The binder covers a surface of the SHSP domain-containing protein from a Vulcanimicrobiota bacterium that is built largely from beta strands. Two binder strands pair with the target's N-terminal and C-terminal strands, and two helices add side-chain contacts.

Target sequence: MEFVIRGRCGRFEPNADAFLDEEREALVVTLEVAGVAPDSIRLAVEADRLLVAGRRFDTLPQRRGSFVLKEIAFGEFGREFTLPVPVDLERTSATYLDGLLSIVLPIAATAYIPTARTDVRIIVQRIVI

Starting binder, a 63-residue minibinder: GRLVGRYVAIRVRVASDPDPDMEYWAFVDDVELGMRLARRVLAGEITADELVAYVEELDRRNQ

The predicted pose of the binder on its target:
Amino acid sequence: MEFVIRGRCGRFEPNADAFLDEEREALVVTLEVAGVAPDSIRLAVEADRLLVAGRRFDTLPQRRGSFVLKEIAFGEFGREFTLPVPVDLERTSATYLDGLLSIVLPIAATAYIPTARTDVRIIVQRIVI
Amino acid sequence: GRLVGRYVAIRVRVASDPDPDMEYWAFVDDVELGMRLARRVLAGEITADELVAYVEELDRRNQ
Repeated sequence: MEFVIRGRCGRFEPNADAFLDEEREALVVTLEVAGVAPDSIRLAVEADRLLVAGRRFDTLPQRRGSFVLKEIAFGEFGREFTLPVPVDLERTSATYLDGLLSIVLPIAATAYIPTARTDVRIIVQRIVI
Repeated sequence: GRLVGRYVAIRVRVASDPDPDMEYWAFVDDVELGMRLARRVLAGEITADELVAYVEELDRRNQ
């Protein structure tokens, strides 16, 4: 799945926790992202910032009627975090269950170093979700 | 459930955006294509605007 987001929050910004797990030596990030397409989930790290992005598809097509209340956001989302410690994205894993995305980011000795141009950054990522 | 995926994330600032500090993130699942696009942007062979437009076109075609 290819997509673009503008900025760091997209169309909505999910609730999230970040927990520094001393026993696993990892940062554990949990997001409330019910209804998000699991294969749309993306991570990017630059310097001390983590972006979690993805897409929630609107499954309510053209229908007769009107909303009495409309609070659920659809489309691209993003949530940005300041990392308290360097992380190893090569060893990162994630689980998506019951609308909760749990991301385990192992602590690394060295921060990720992005490409040199200040107006372009390139990050190659691999995750196990 | 667990998912397995690889992708390239490309962060750019585009000249057409009125906010000069606004960052765009393009996500490309085809790693070889994503790396080629990224290298072409770095080399100045395509602009950030062209990169964003191309990835949005791929997204549209895959719907």

All structures and binding changes here are computed, not measured in the lab. Each trial mutates the incumbent, the best design so far, and is compared with it.

Problem: What does Arg2→Lys/Arg6→Asn/Glu56→Arg do to the starting binder?

Solution: The trio is predicted to be harmless, but no improvement. Binder Lys2 adds contact with target Val128 and a backbone bond to Ile129, while Asn6 only grazes target Arg126, which the old arginine lay against. Position 56 still touches target Val4. The starting design stays the incumbent.

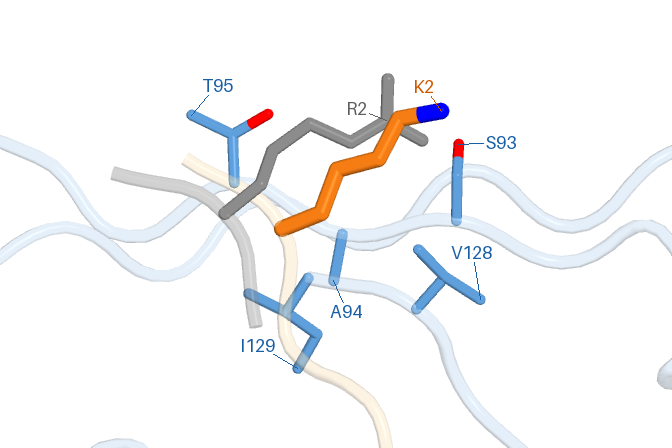
Arg2→Lys near target Val128 and Ile129, with the old side chain gray, the new one orange and target residues blue. Here and below, any dashes link polar atoms that lie close in one sampled model; the description keeps to bonds found in a majority of the models.

Problem: How does Tyr7→Lys/Asp17→Glu/Asp59→Ala fare?

Solution: It ranks far lower, with no reliable bound structure. Binder Tyr7 lay against target Arg42, Gln125 and Ile127, while Asp17 and Asp59 formed salt bridges with target Arg6 and Arg55. Any of the three mutations could be responsible.

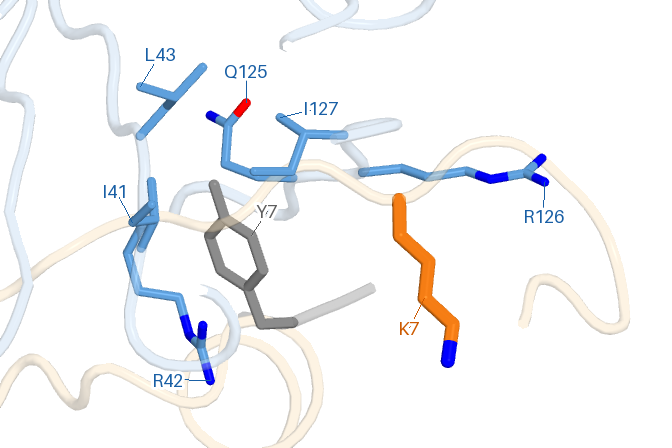
Tyr7→Lys, laid onto the earlier design's pose, near target Arg42, Gln125 and Ile127.

Problem: What happens with Met22→Asp in a binder loop?

Solution: Computed binding goes down. The methionine rested on target Arg6, whereas aspartate merely brushes Gly7. Binder Asp17 also loses its salt bridge to that arginine, though Glu56 gains one.

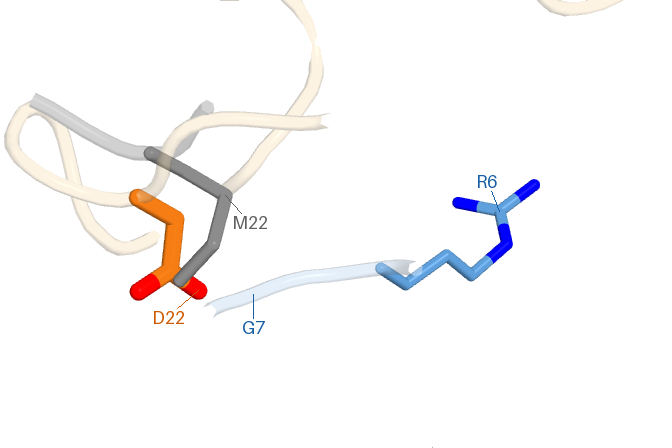
Met22→Asp beside target Arg6 and Gly7.

Problem: What about Phe27→Ile in the binder's second strand?

Solution: The variant is expected to be a much weaker binder, and its placement is uncertain. The ring touched target Phe3, Arg42 and Ala53, a span that a shorter, branched side chain probably cannot cover.

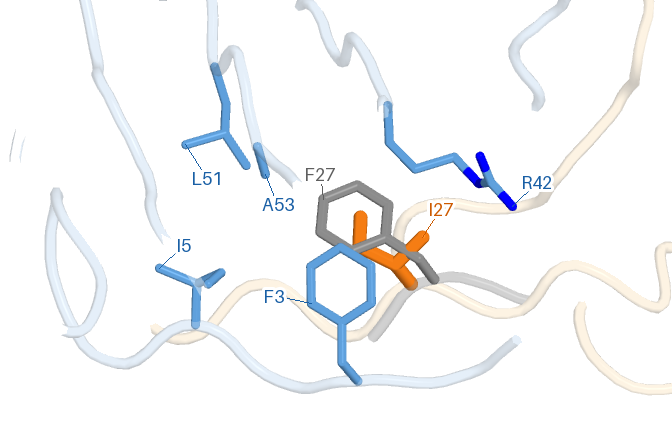
Phe27→Ile among target Phe3, Arg42 and Ala53.

Problem: In the same strand, what follows from Tyr24→Asp?

Solution: It is predicted to be very harmful, leaving no dependable pose. Tyrosine covered target Val4 and Arg6 and hydrogen-bonded to the latter. Aspartate complements the arginine's charge but presumably lacks the surface to replace the ring.

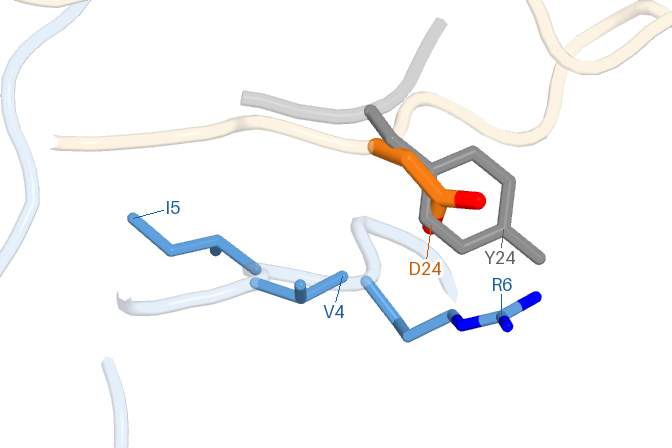
Tyr24→Asp beside target Val4 and Arg6.

Problem: Does Glu23→Asp make a difference?

Solution: It ranks about level, and the incumbent stays. The shorter acid keeps the backbone bond to target Gly7, leaves the like-charged Glu46, and trades a salt bridge with Arg49 for one with Arg117, apparently an even exchange.

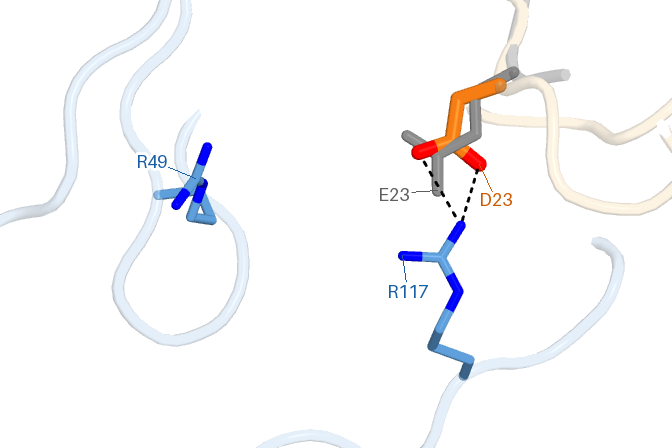
Glu23→Asp with target Arg49 and Arg117.

Problem: How does Met22→Lys compare with the incumbent?

Solution: It is expected to reduce affinity. Lysine finds no steady partner, and binder Asp17 and Tyr24 lose their bonds to target Arg6. Since both charges rank lower here, methionine's uncharged packing on that arginine is probably what counts.

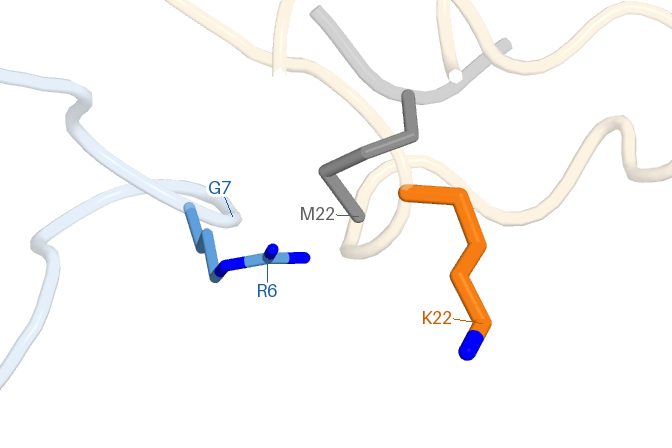
Met22→Lys beside target Arg6 and Gly7.

Problem: What is the effect of Leu3→Val/Glu23→Phe/Asp29→Met?

Solution: Computed binding falls. Binder Val3 touches target Arg126 instead of holding Ile129, while Phe23 and Met29 give up salt bridges to target Arg49 and Arg42. These losses cannot be weighed separately.

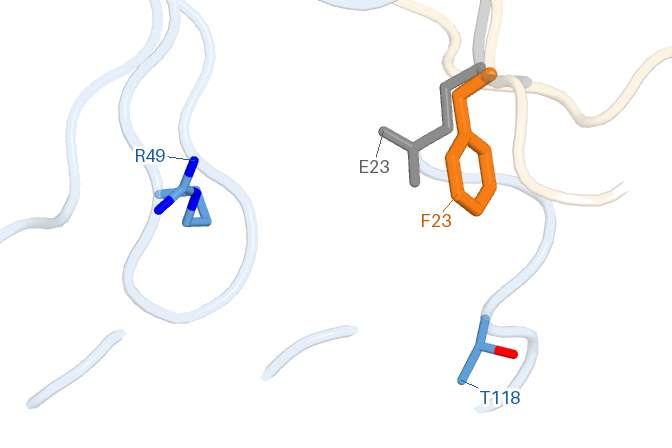
Glu23→Phe near target Arg49 and Thr118.

Problem: Where does Arg11→Glu/Asp17→Trp/Leu42→Met rank?

Solution: Far lower, and without a trustworthy complex. Binder Arg11 and Asp17 paired with target Glu46 and Arg6, and binder Leu42 touched target Arg117, Val120 and Ile122. An acid facing Glu46 may be repelled, but no mutation is isolated.

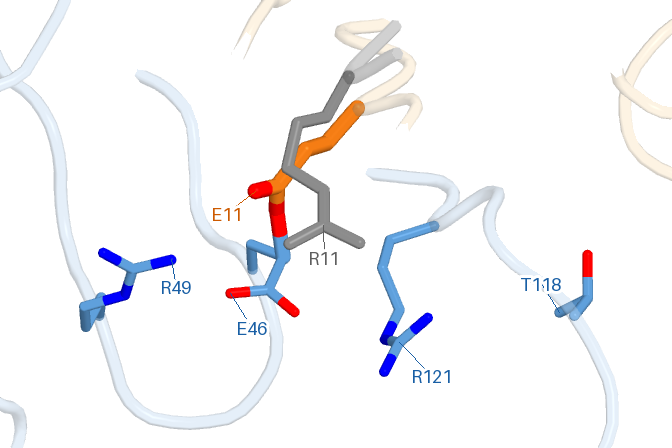
Arg11→Glu near target Glu46, Thr118 and Arg121.

Problem: What comes of Val28→His?

Solution: A weaker binder is expected. Both side chains lie against target Glu2, but binder Asn62 loses its hydrogen bond to that residue and Leu42 loses target Ile122. The bulkier ring may disturb the helices.

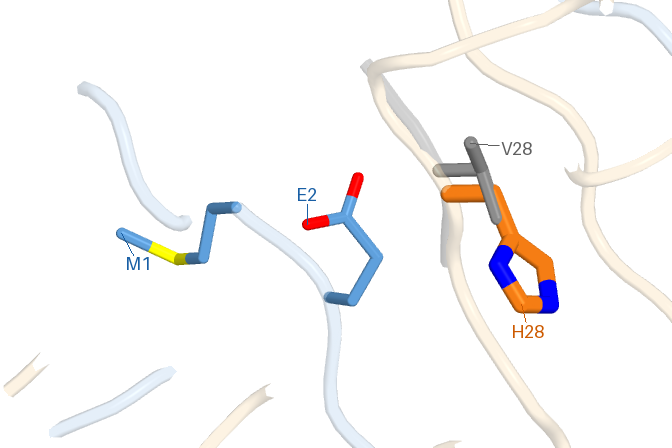
Val28→His beside target Met1 and Glu2.

Problem: In the binder's first strand, what does Ala9→Val do?

Solution: Computed binding is essentially unchanged, so alanine stays. Valine keeps the backbone bond to target Ile123 and reaches Ala44 and Gln125, but binder Trp25 loses touch with Ile123, perhaps offsetting the gain.

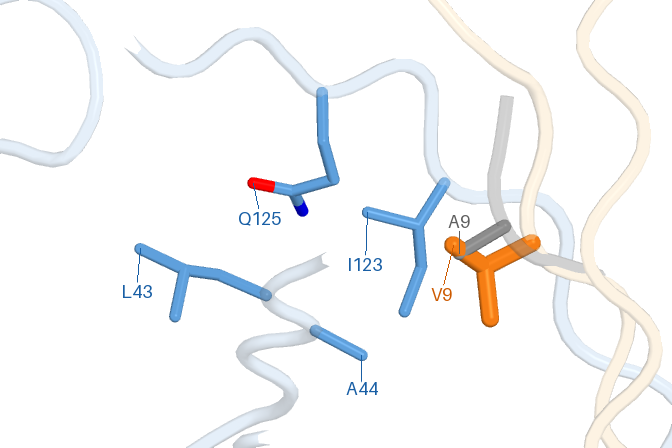
Ala9→Val among target Ala44, Ile123 and Gln125.

Problem: And Gly5→Tyr, in that same strand?

Solution: It is expected to enhance affinity and becomes the incumbent. Glycine offered only a backbone bond to target Ile127. Tyrosine lies against target Asp39, Arg42, Gln125 and Ile127 and hydrogen-bonds to the backbone of Pro38 and Ile41, so it probably anchors the strand.

The strand pairing also slides by two residues. Binder position 5 now pairs with target Gln125, position 3 with Ile127 and position 1 with Ile129.

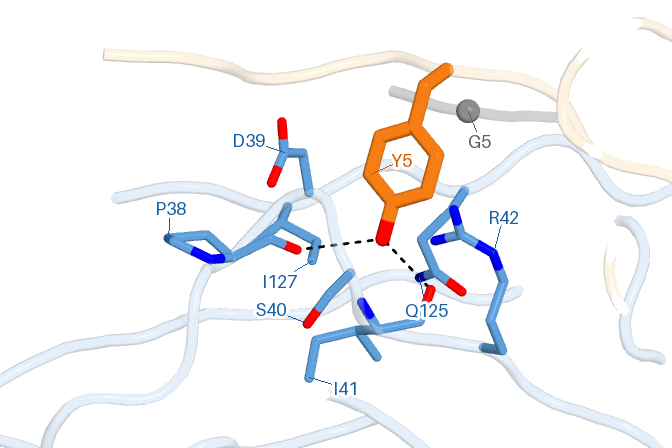
Gly5→Tyr among target Pro38, Asp39, Ile41, Arg42, Gln125 and Ile127.

Problem: With Tyr5 in place, how does Phe27→Leu fare?

Solution: Computed binding drops sharply. Leucine keeps target Phe3 and Arg42 but misses Ala44 and Ala53. Together with the isoleucine result, this suggests that the site needs the ring's breadth as well as its hydrophobicity.

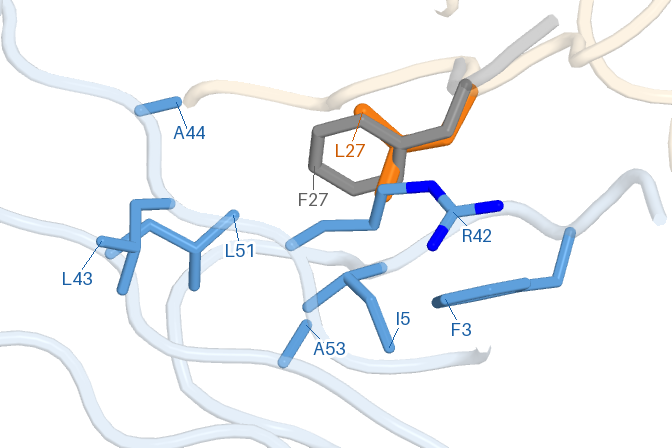
Phe27→Leu among target Phe3, Arg42, Ala44 and Ala53.

Problem: What does Ala9→Glu bring?

Solution: It is predicted to be very harmful, and no convincing pose emerges. In the shifted strand, binder Ala9 pairs with the backbone of target Arg121. A long, charged side chain may fit poorly here, though a small nonpolar valine was tolerated before the shift.

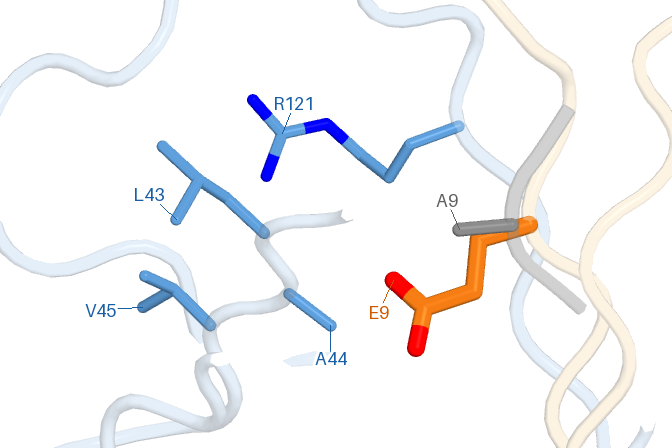
Ala9→Glu, laid onto the earlier design's pose, near target Ala44, Val45 and Arg121.

Problem: What about Arg13→Lys/Phe27→Leu/Leu42→Ile?

Solution: The variant ranks far lower. Binder Lys13 leaves the like-charged target Arg117 without finding a partner, and Ile42 keeps contact with target Thr118. Binder Leu27 again misses target Ala44 and Ala53, and its result alone suggests it could account for the drop.

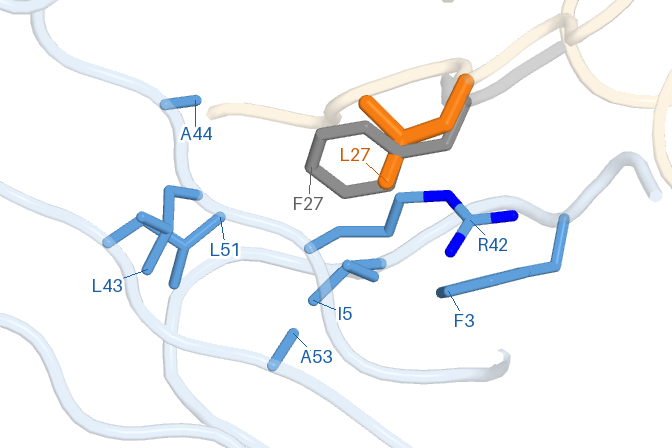
Phe27→Leu with target Phe3, Ile5, Arg42, Ala44 and Ala53.

Problem: What does Glu56→Arg do by itself?

Solution: It is predicted to be harmless, with no gain to carry forward. Either side chain rests on target Val4, a nonpolar contact that seems indifferent to charge.

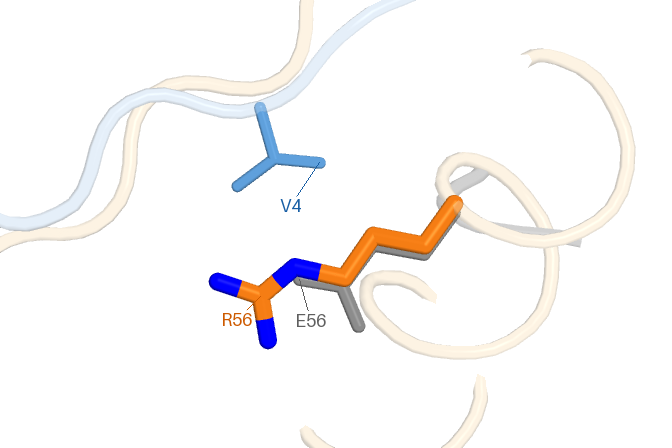
Glu56→Arg beside target Val4.

Problem: Next door in the binder's second helix, what about Val55→Lys?

Solution: It is expected to reduce affinity greatly. Valine nestled against target Glu2, Phe3 and Val4. Lysine keeps only Phe3, adding a hydrogen bond to its backbone, and binder Asp17 and Met22 lose target Arg6. The spot appears to suit a compact nonpolar residue.

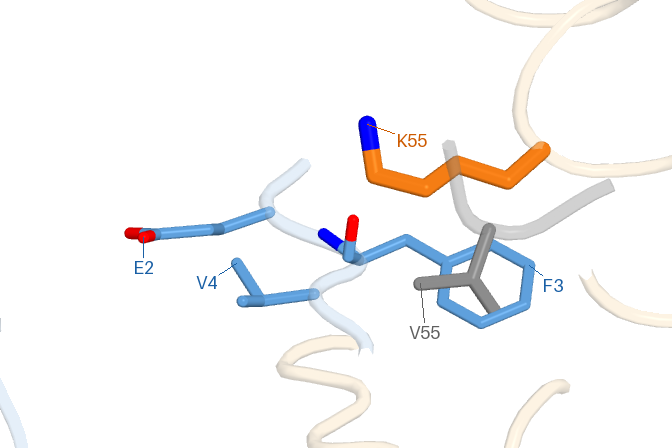
Val55→Lys beside target Glu2, Phe3 and Val4.

Problem: How does Arg2→Ile/Arg13→Asp/Leu42→Arg turn out?

Solution: It ranks higher and becomes the incumbent. Binder Asp13 forms a salt bridge with target Arg117, where two positive charges had been close. Binder Arg42 keeps the contact with target Thr118 and adds a hydrogen bond to its backbone. Position 2 hardly touches the target either way. The new polar bonds are plausible causes, but neither is tested alone.

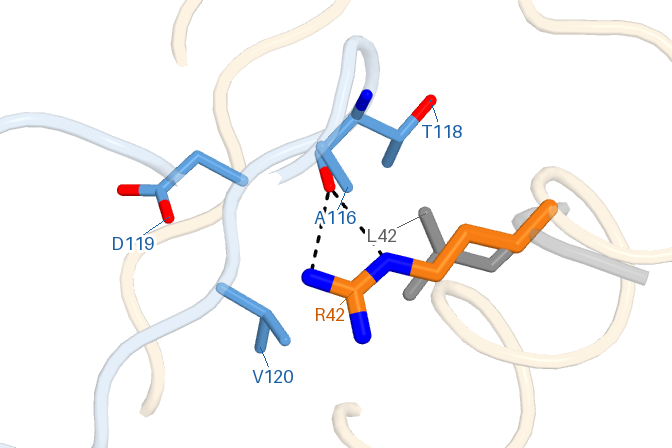
Leu42→Arg near target Ala116, Thr118, Asp119 and Val120.

The best design overall carries Arg2→Ile/Gly5→Tyr/Arg13→Asp/Leu42→Arg. It ranks far higher than the start, and its interface is predicted with confidence.

Final sequence: GILVYRYVAIRVDVASDPDPDMEYWAFVDDVELGMRLARRVRAGEITADELVAYVEELDRRNQ

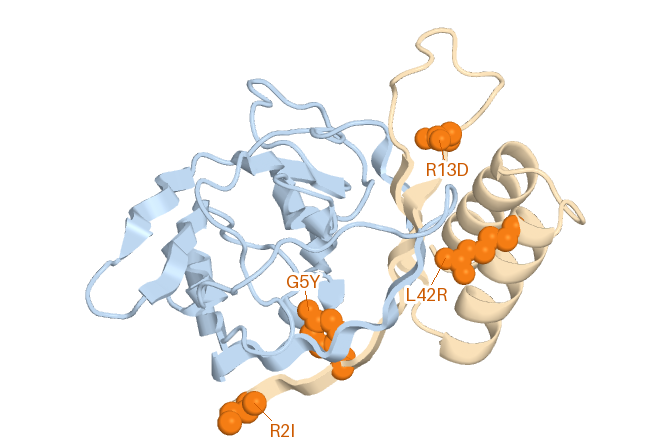
The final complex, target pale blue and binder pale orange, with side chains that differ from the start as orange spheres.

For this target, the predictions favor two paired binder strands carrying aromatic side chains. Tyr5 fills the site around target Pro38, Arg42 and Gln125, Tyr24 covers target Arg6, and Phe27 spans target Phe3, Arg42 and Ala44. Binder Tyr7 and Trp25 add further packing, though neither is tested alone.

Around these, the predictions favor methionine at binder position 22, valine at 28 and 55, and a small nonpolar residue at 9. The best design also matches charges, with binder Arg11 facing target Glu46, and binder Asp13, Asp17 and Asp29 facing target Arg117, Arg6 and Arg42. Its own Arg42 bonds to the backbone of target Thr118. Binder position 56 accepts either charge, and 23 either acid.

The changes predicted to be harmful, and so to avoid, are leucine or isoleucine at binder position 27, histidine at 28, an acid at 9 or 24, lysine at 55, and either charge at 22.